Biochemist: Which surface of small ribosomal subunit protein uS15 does this 89-residue minibinder cover?

The target sequence is: MTMTKAKKKEVIEKVSAGPNDTGSSSSQVALLTERIQYLSKHLTNNPKDNSSKRGLSLLISKRKSLLSYLERTNKEEYQKLIKQLGLRK

The starting binder is: HPLDGLSPGERLDAFEEHEITTLIALILTAAGHIRRTKDEDGRRMLVNIFRDLKKEPFADDLAADIRIFAREHGMPDELAAFERYYAQA

In silico complex, binder last:
Amino acid sequence: MTMTKAKKKEVIEKVSAGPNDTGSSSSQVALLTERIQYLSKHLTNNPKDNSSKRGLSLLISKRKSLLSYLERTNKEEYQKLIKQLGLRK
Amino acid sequence: HPLDGLSPGERLDAFEEHEITTLIALILTAAGHIRRTKDEDGRRMLVNIFRDLKKEPFADDLAADIRIFAREHGMPDELAAFERYYAQA
């Protein structure tokens, strides 16, 4: 069973909300959500399953590197970002 | 865990979208911080991340989503920093 478009949009909107969202509108949120859904579909619908999983693993690894960098160099911004994005590490 | 209410397929899809959105926010935040502090080690790290990402077929899609995210969330300095370092990759 795959997640519906409505459920995926709900999850993305919870994560995508930023601290400086003053110019946001429903059309801008929908555009960002659709672009992210397209990218996720591209990563998961590649007919070479190993390539798709390797690409996803790469993204996860780079996220960890960036988190570690921010924690080391700007702890205040790191803690703010963790809270806004719902990250645990 | 933000994924606890979802089926296995829904968890994978939602996780991938969450990871992508988180990565976008982290790239912009790190790029802005690196430029503001003139952190040469951070710059090298970020450029290397972009070089690895540019090897993937989804690189252009991800860059487009980074730009959309930055515009929607009012992050012009972070966007400019992203463009600066992405061009160096």
């Amino acid at each position: 069973m795959t997640m519906t478009k409505a459920k995926k949009k709900e999850v993305i909107e919870k994560v995508s909300a930023g601290p400086n969202d003053t110019g946001s509108s429903s059309s801008q949120v929908a555009l960002l959500t659709e672009r992210i859904q397209y990218l996720s579909k591209h990563l998961t619908n590649n007919p070479k399953d190993n390539s798709s999983k390797r690409g996803l693993s790469l993204l996860i690894s780079k996220r960890k590197s960036l988190l570690s960098y921010l924690e080391r160099t700007n702890k205040e911004e790191y803690q703010k970002l963790i809270k806004q994005l719902g990250l645990r590490k | 865990h933000p994924l606890d209410g979802l089926s296995p397929g829904e968890r994978l899809d939602a996780f991938e979208e969450h990871e992508i959105t988180t990565l976008i926010a982290l790239i912009l935040t790190a790029a802005g911080h690196i430029r503001r502090t003139k952190d040469e080690d951070g710059r090298r790290m970020l450029v290397n991340i972009f070089r690895d990402l540019k090897k993937e077929p989804f690189a252009d899609d991800l860059a487009a989503d980074i730009r959309i995210f930055a515009r929607e969330h009012g992050m012009p300095d972070e966007l400019a920093a992203f463009e600066r370092y992405y061009a160096q990759a």

Structural biologist: It covers a broad helical face where hydrophobic target residues, including L32, L39, L59 and L66, lie among the basic R35, K62 and R63. The binder's first helix runs across this face, flanked by its second and third. These structures and all effects on binding come from computation, with nothing measured at the bench.

Biochemist: Taking the start as the working design, what does E19L do?

Structural biologist: It ranks far better and becomes the working design. In the first helix, the glutamate forms a salt bridge with target R63. Leucine keeps touching R63 and also reaches target L59 and I60, so covering this hydrophobic patch seems worth more than the charge pair. Elsewhere, binder T22 now hydrogen-bonds to R63, and binder E56 pairs with target R54.

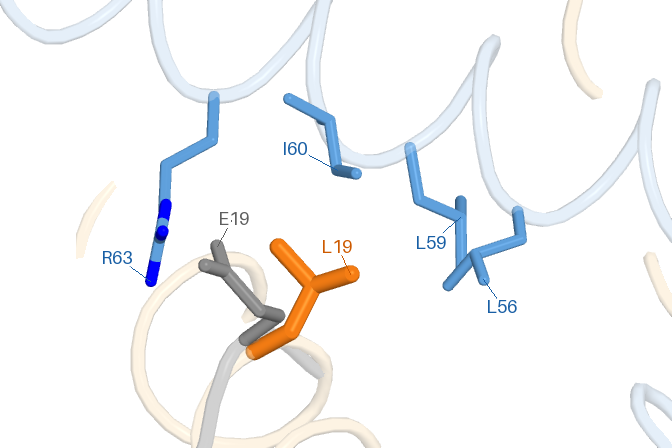
E19L is shown with the old side chain in gray, the new one in orange, and target L56, L59, I60 and R63 in blue. The close-ups each come from a single predicted structure, whose polar contacts are dashed; a bond that most other predictions lack is treated as absent in the text.

Biochemist: What about D13Q, earlier in that helix?

Structural biologist: It is predicted to be tolerated, without a gain, and is not kept. Aspartate only grazes target K8, S40 and T44, and glutamine is just as loosely placed near Q37, S40 and K41.

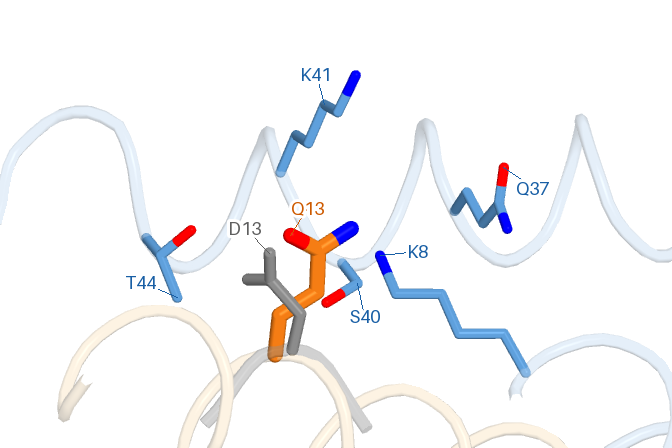
D13Q is shown with target K8, Q37, S40, K41 and T44.

Biochemist: How does F69Y fare in the third helix?

Structural biologist: It ranks about the same, so phenylalanine stays. Either ring rests against target L32, though tyrosine loses the contact with target S16. The added hydroxyl brings no evident benefit.

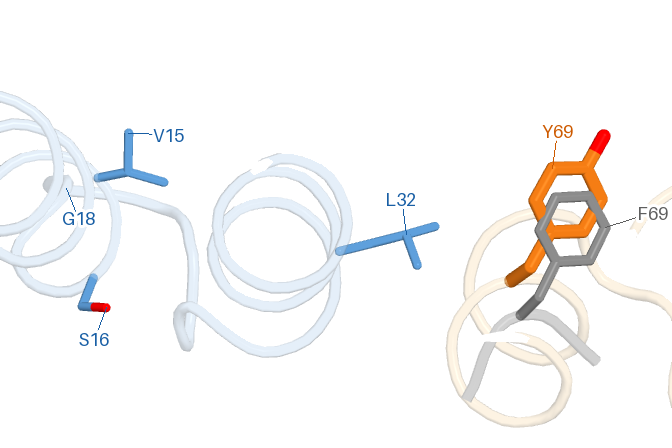
F69Y appears beside target V15, S16, G18 and L32.

Biochemist: And the candidate with M45I+F58N?

Structural biologist: It underperforms badly in silico. In the second helix, methionine lies against target Y69, which isoleucine hardly reaches. In the third, phenylalanine sits among target L39, L43, G55 and L59, while asparagine finds no stable partner. The binder also shifts, and its E16 loses a hydrogen bond to target S40. Lost hydrophobic contact is a plausible cause, but either mutation could be responsible.

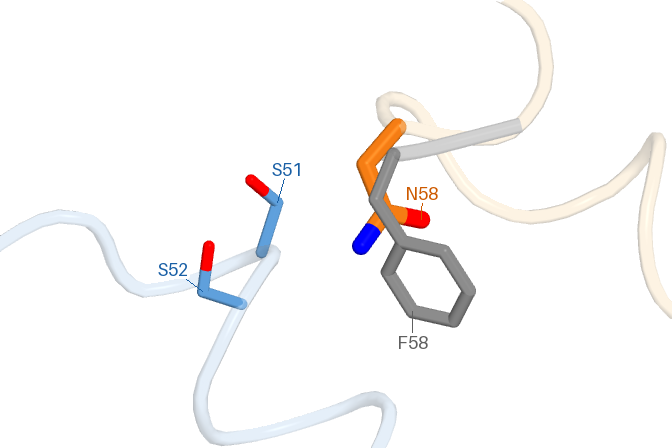
F58N is shown near target S51 and S52, with the old binder laid onto the new pose.

Biochemist: What happens with L23F+D61P?

Structural biologist: Predicted binding is essentially unchanged, and neither is adopted. In the first helix, phenylalanine keeps leucine's contacts with target L59, K62 and R63 and adds L66. In the third, proline, like aspartate, only brushes target R35 and L39. The extra contact brings no net gain in this pairing.

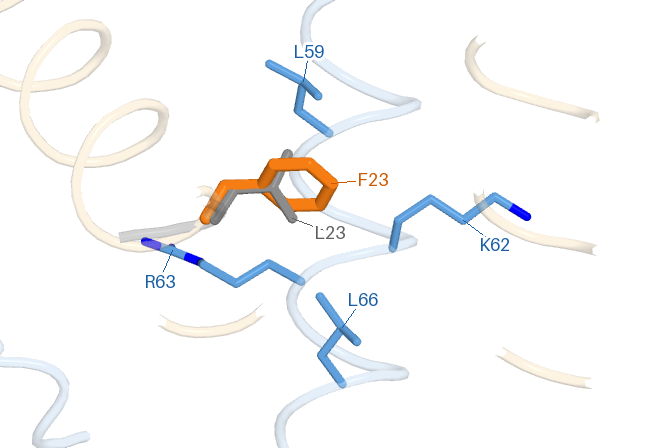
L23F is shown among target L59, K62, R63 and L66.

Biochemist: How about A30R+D65K?

Structural biologist: That pair is predicted to be severely damaging. Binder A30, in the first helix, sits against target Y69, and binder D65, in the third, forms a salt bridge with target R35. The candidate cannot be placed reliably, so its contacts are unknown. Arginine may crowd the tyrosine, or lysine may repel R35, but the two effects cannot be separated.

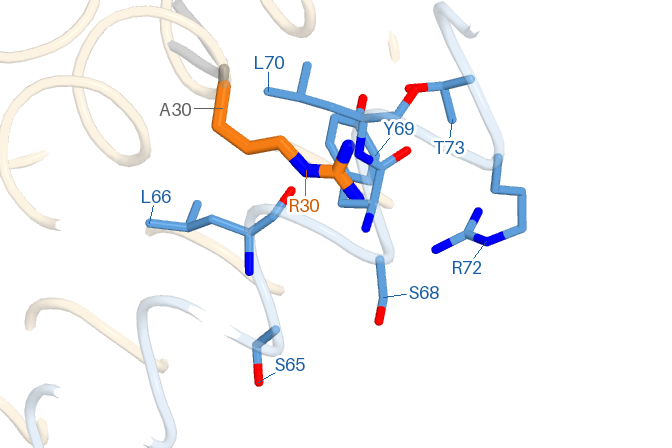
A30R is laid onto the earlier design's pose, near target L66, Y69, L70 and T73.

Biochemist: What does D13Q+E72I give?

Structural biologist: It outperforms the working design in silico, and both mutations are carried forward. Binder Q13 again only skims the target. In the third helix, E72 touches target Q28 and makes a backbone hydrogen bond with target S24, whereas isoleucine lies against Q28, V29 and L32. Since D13Q alone is neutral, E72I probably supplies the gain by extending the hydrophobic contact.

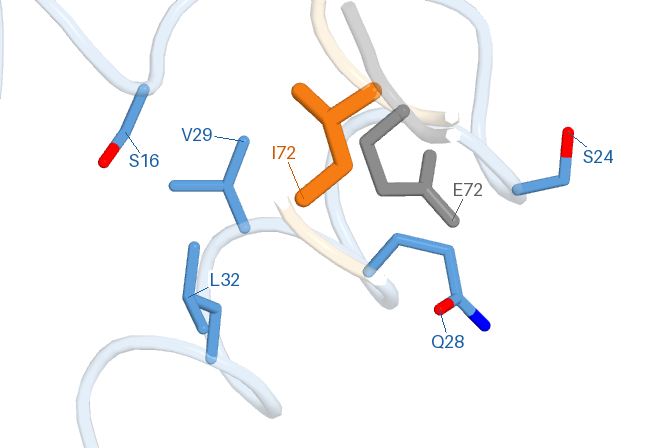
E72I appears with target S16, S24, Q28, V29 and L32.

Biochemist: On this background, what does F69Y do?

Structural biologist: Again the ranking hardly moves, and it is left out. Here phenylalanine touches target V15 and L32, while tyrosine retains only L32, which may be all this position needs.

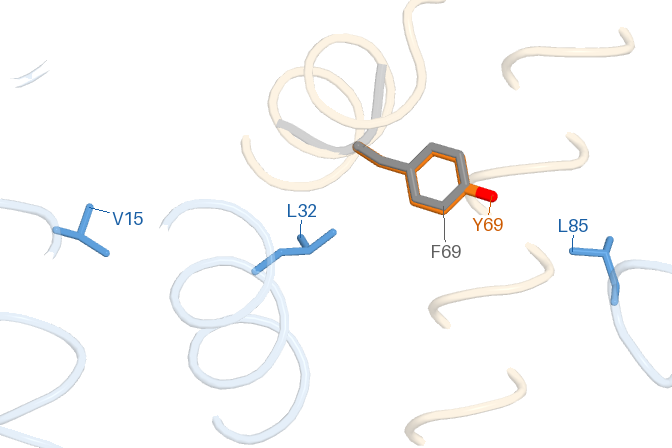
F69Y is shown with target V15, L32 and L85.

Biochemist: And E17G+G42T?

Structural biologist: It is expected to reduce affinity sharply, and no dependable binding arrangement emerges. Binder E17 lies along target I36 and Q37 and pairs with K8, while binder G42, in the second helix, is just within reach of target Y69. Glycine could cost those contacts and loosen the first helix, or threonine could be too bulky for its site. Neither is tested alone.

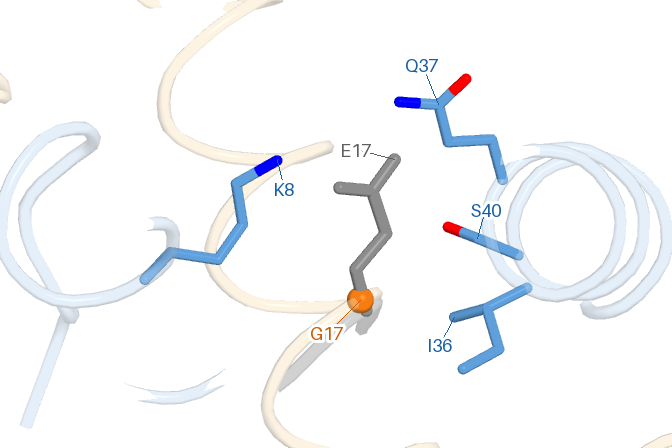
E17G is laid onto the earlier design's pose, beside target K8, I36, Q37 and S40.

Biochemist: What is the prediction for M45K?

Structural biologist: It ranks far worse, with no trustworthy placement on the target. Methionine offers target Y69 a flexible, nonpolar surface. Lysine is similarly long but charged, and probably pays a penalty for being partly buried there. This single mutation shows that binder position 45 is sensitive in the predictions.

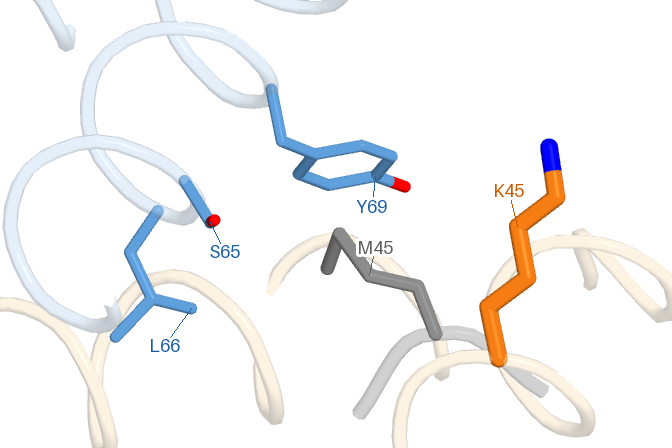
M45K is laid onto the earlier design's pose, with target S65, L66 and Y69.

Biochemist: How does Q13E compare?

Structural biologist: It comes out level, so glutamine remains. Glutamine lightly touches target Q37, S40 and K41, and glutamate only S40. With so little contact, charge seems to matter little here.

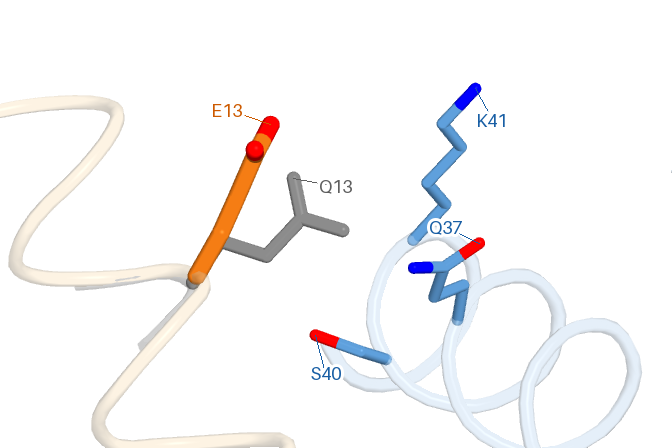
Q13E appears near target Q37, S40 and K41.

Biochemist: What about F58L?

Structural biologist: It is predicted to be tolerated, though it earns no place in the working design. Phenylalanine meets target L39, L43, G55 and L59, while leucine keeps only G55. The contacts don't explain why that loss costs so little, but the ring itself appears dispensable.

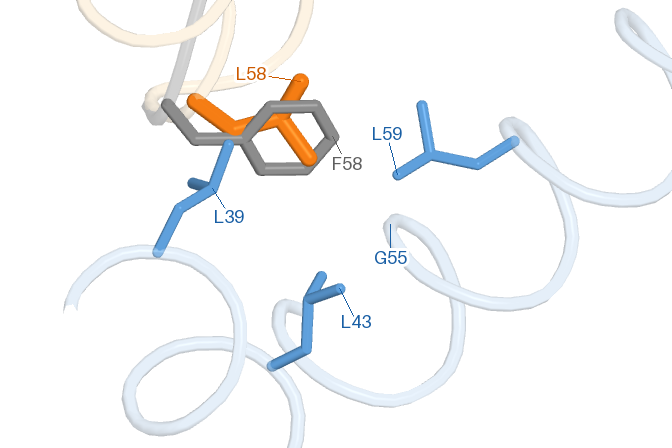
F58L is shown with target L39, L43, G55 and L59.

Biochemist: And I68L, further along the third helix?

Structural biologist: No real change in affinity is expected, and isoleucine stays. Both residues touch target L32, with leucine exchanging target R35 for L31. That looks like an even trade between similar side chains.

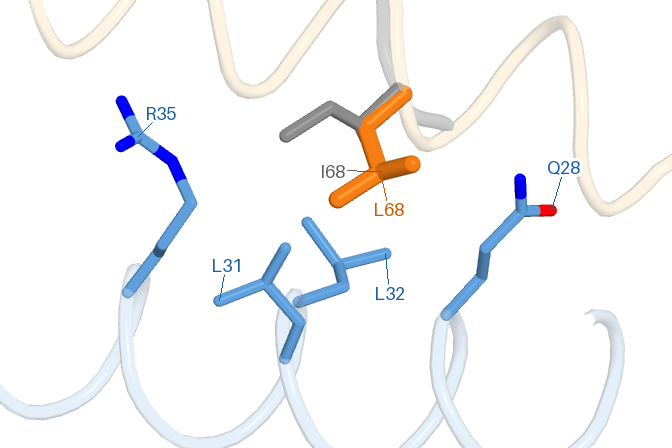
I68L appears beside target Q28, L31, L32 and R35.

Biochemist: What comes of E17Q+F69W?

Structural biologist: The candidate ranks alongside the working design and does not replace it. Glutamine keeps the contacts with target I36 and Q37 but loses the salt bridge to K8. Tryptophan holds on to target L32 and gives up V15. Unless the mutations offset each other, that salt bridge is not essential.

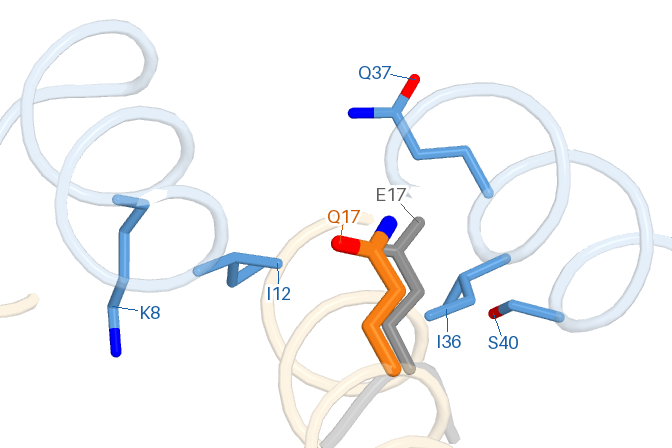
E17Q is shown with target K8, I12, I36, Q37 and S40.

Biochemist: How does I68F do?

Structural biologist: It is neutral in silico and is set aside. The ring keeps target L32 and R35 and adds L31, but neighboring binder D61 and D65 lose contacts with R35 and L32, respectively. The site seems to accept extra bulk without rewarding it.

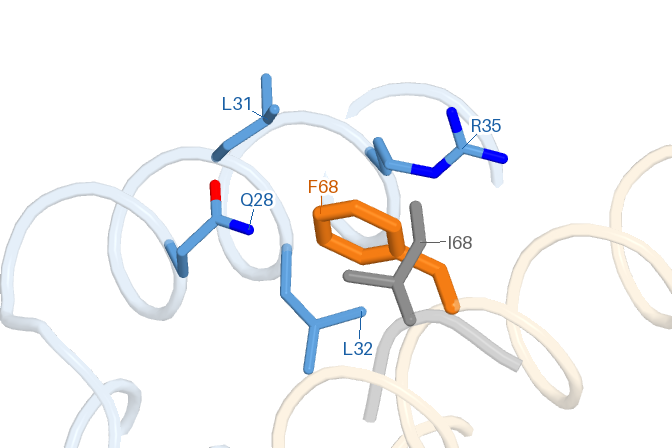
I68F is shown against target Q28, L31, L32 and R35.

Biochemist: Back in the first helix, what does L26I do?

Structural biologist: It is predicted neither to strengthen nor to weaken binding, so leucine stays. Both isomers contact target R63, L66 and L67, and isoleucine also reaches L81 and L85. Meanwhile, binder H18 loses its hydrogen bond to the backbone of target L85, which may cancel any benefit.

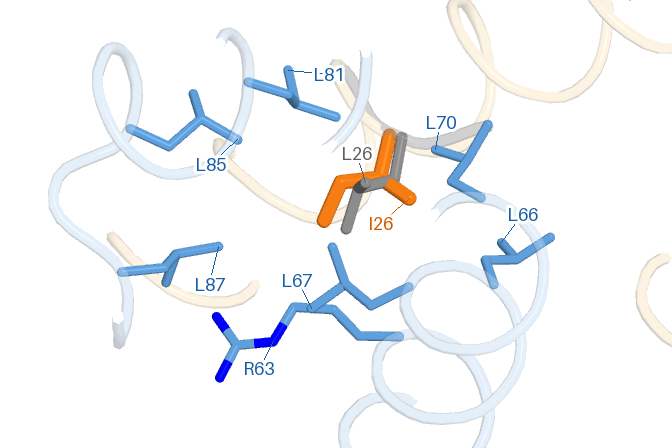
L26I appears among target R63, L66, L67, L81 and L85.

Biochemist: What about L19E+D39F?

Structural biologist: This pair is predicted to weaken binding greatly, leaving the binder's position uncertain. L19E returns a charge to the patch at target L59 and I60, undoing an earlier gain. D39F removes a loop aspartate that hydrogen-bonds to target Y69. The reversal probably contributes, but the share due to D39F is unknown.

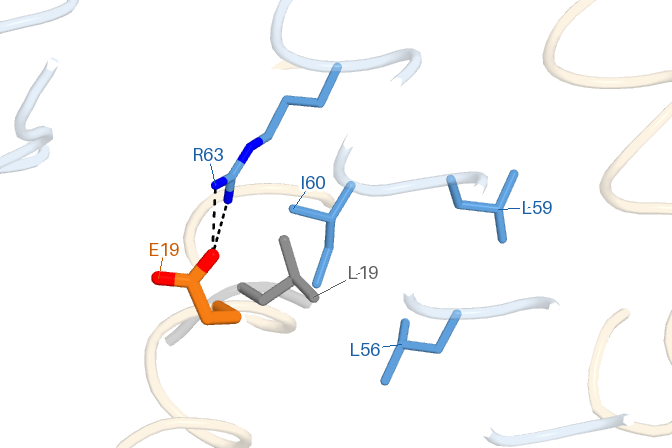
L19E is laid onto the earlier design's pose, with target L56, L59, I60 and R63.

Biochemist: And T22S?

Structural biologist: It ranks much the same, and threonine is retained. Serine preserves this first-helix position's hydrogen bond to target R63 and its contact with L85, losing L87. Binder H18 now touches that leucine, perhaps making up for the missing methyl group.

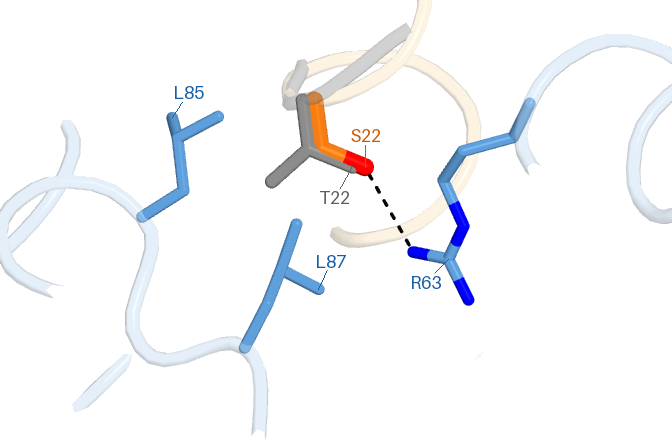
T22S is shown beside target R63, L85 and L87.

Biochemist: What does L53H do in the second helix?

Structural biologist: It underperforms in silico and is dropped. Leucine only grazes target L58 and L59, while histidine makes fuller contact with L58, so the contacts don't explain the decline. A polar ring may fit less well against the binder's own helices.

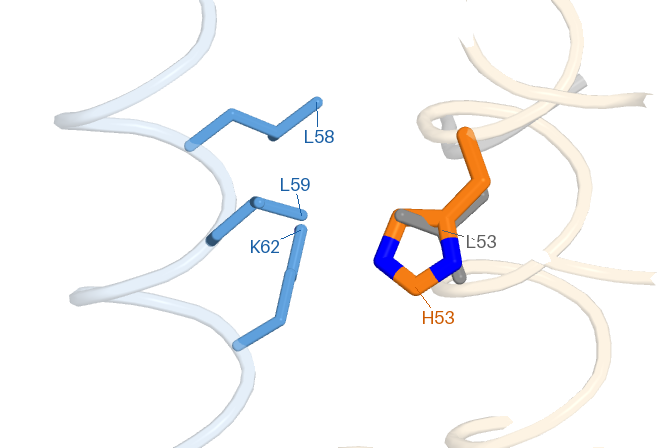
L53H appears with target L58, L59 and K62.

Biochemist: Which design ranks best overall?

Structural biologist: The one carrying D13Q+E19L+E72I, which ranks far better than the start and has a confidently predicted interface.

Its sequence is: HPLDGLSPGERLQAFEEHLITTLIALILTAAGHIRRTKDEDGRRMLVNIFRDLKKEPFADDLAADIRIFARIHGMPDELAAFERYYAQA

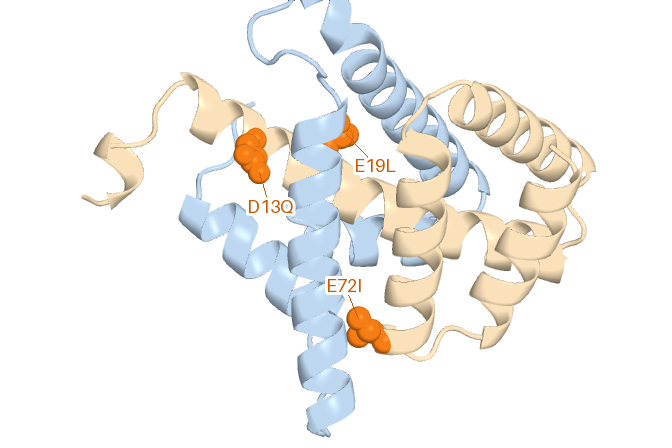
The whole complex is shown with the target in pale blue, the binder in pale orange, and the side chains changed by D13Q+E19L+E72I as orange spheres.

Biochemist: So what does this target want from a binder?

Structural biologist: The predictions favor nonpolar side chains over its hydrophobic patches. The clearest case is leucine at binder position 19, against target L59, I60 and R63, followed by isoleucine at 72, against target V29 and L32. They also favor keeping methionine at binder 45, beside target Y69.

Other hydrophobic binder positions allow some choice: leucine or isoleucine at 26, phenylalanine or leucine at 58, isoleucine, leucine or phenylalanine at 68, and an aromatic ring at 69. Added contacts at 26 or 68 bring no predicted gain. Among polar positions, 22 takes threonine or serine to hydrogen-bond with target R63, and 13 accepts acid or amide. Binder D52, E56 and D65 pair with target K62, R54 and R35, respectively, although no candidate isolates their value.

The predictions argue against glutamate at binder 19, lysine at 45 and histidine at 53. They also disfavor M45I+F58N, A30R+D65K, E17G+G42T and L19E+D39F as pairs. Each of those pairs alters a residue near target Y69, which does not prove a shared cause but suggests caution around that ring.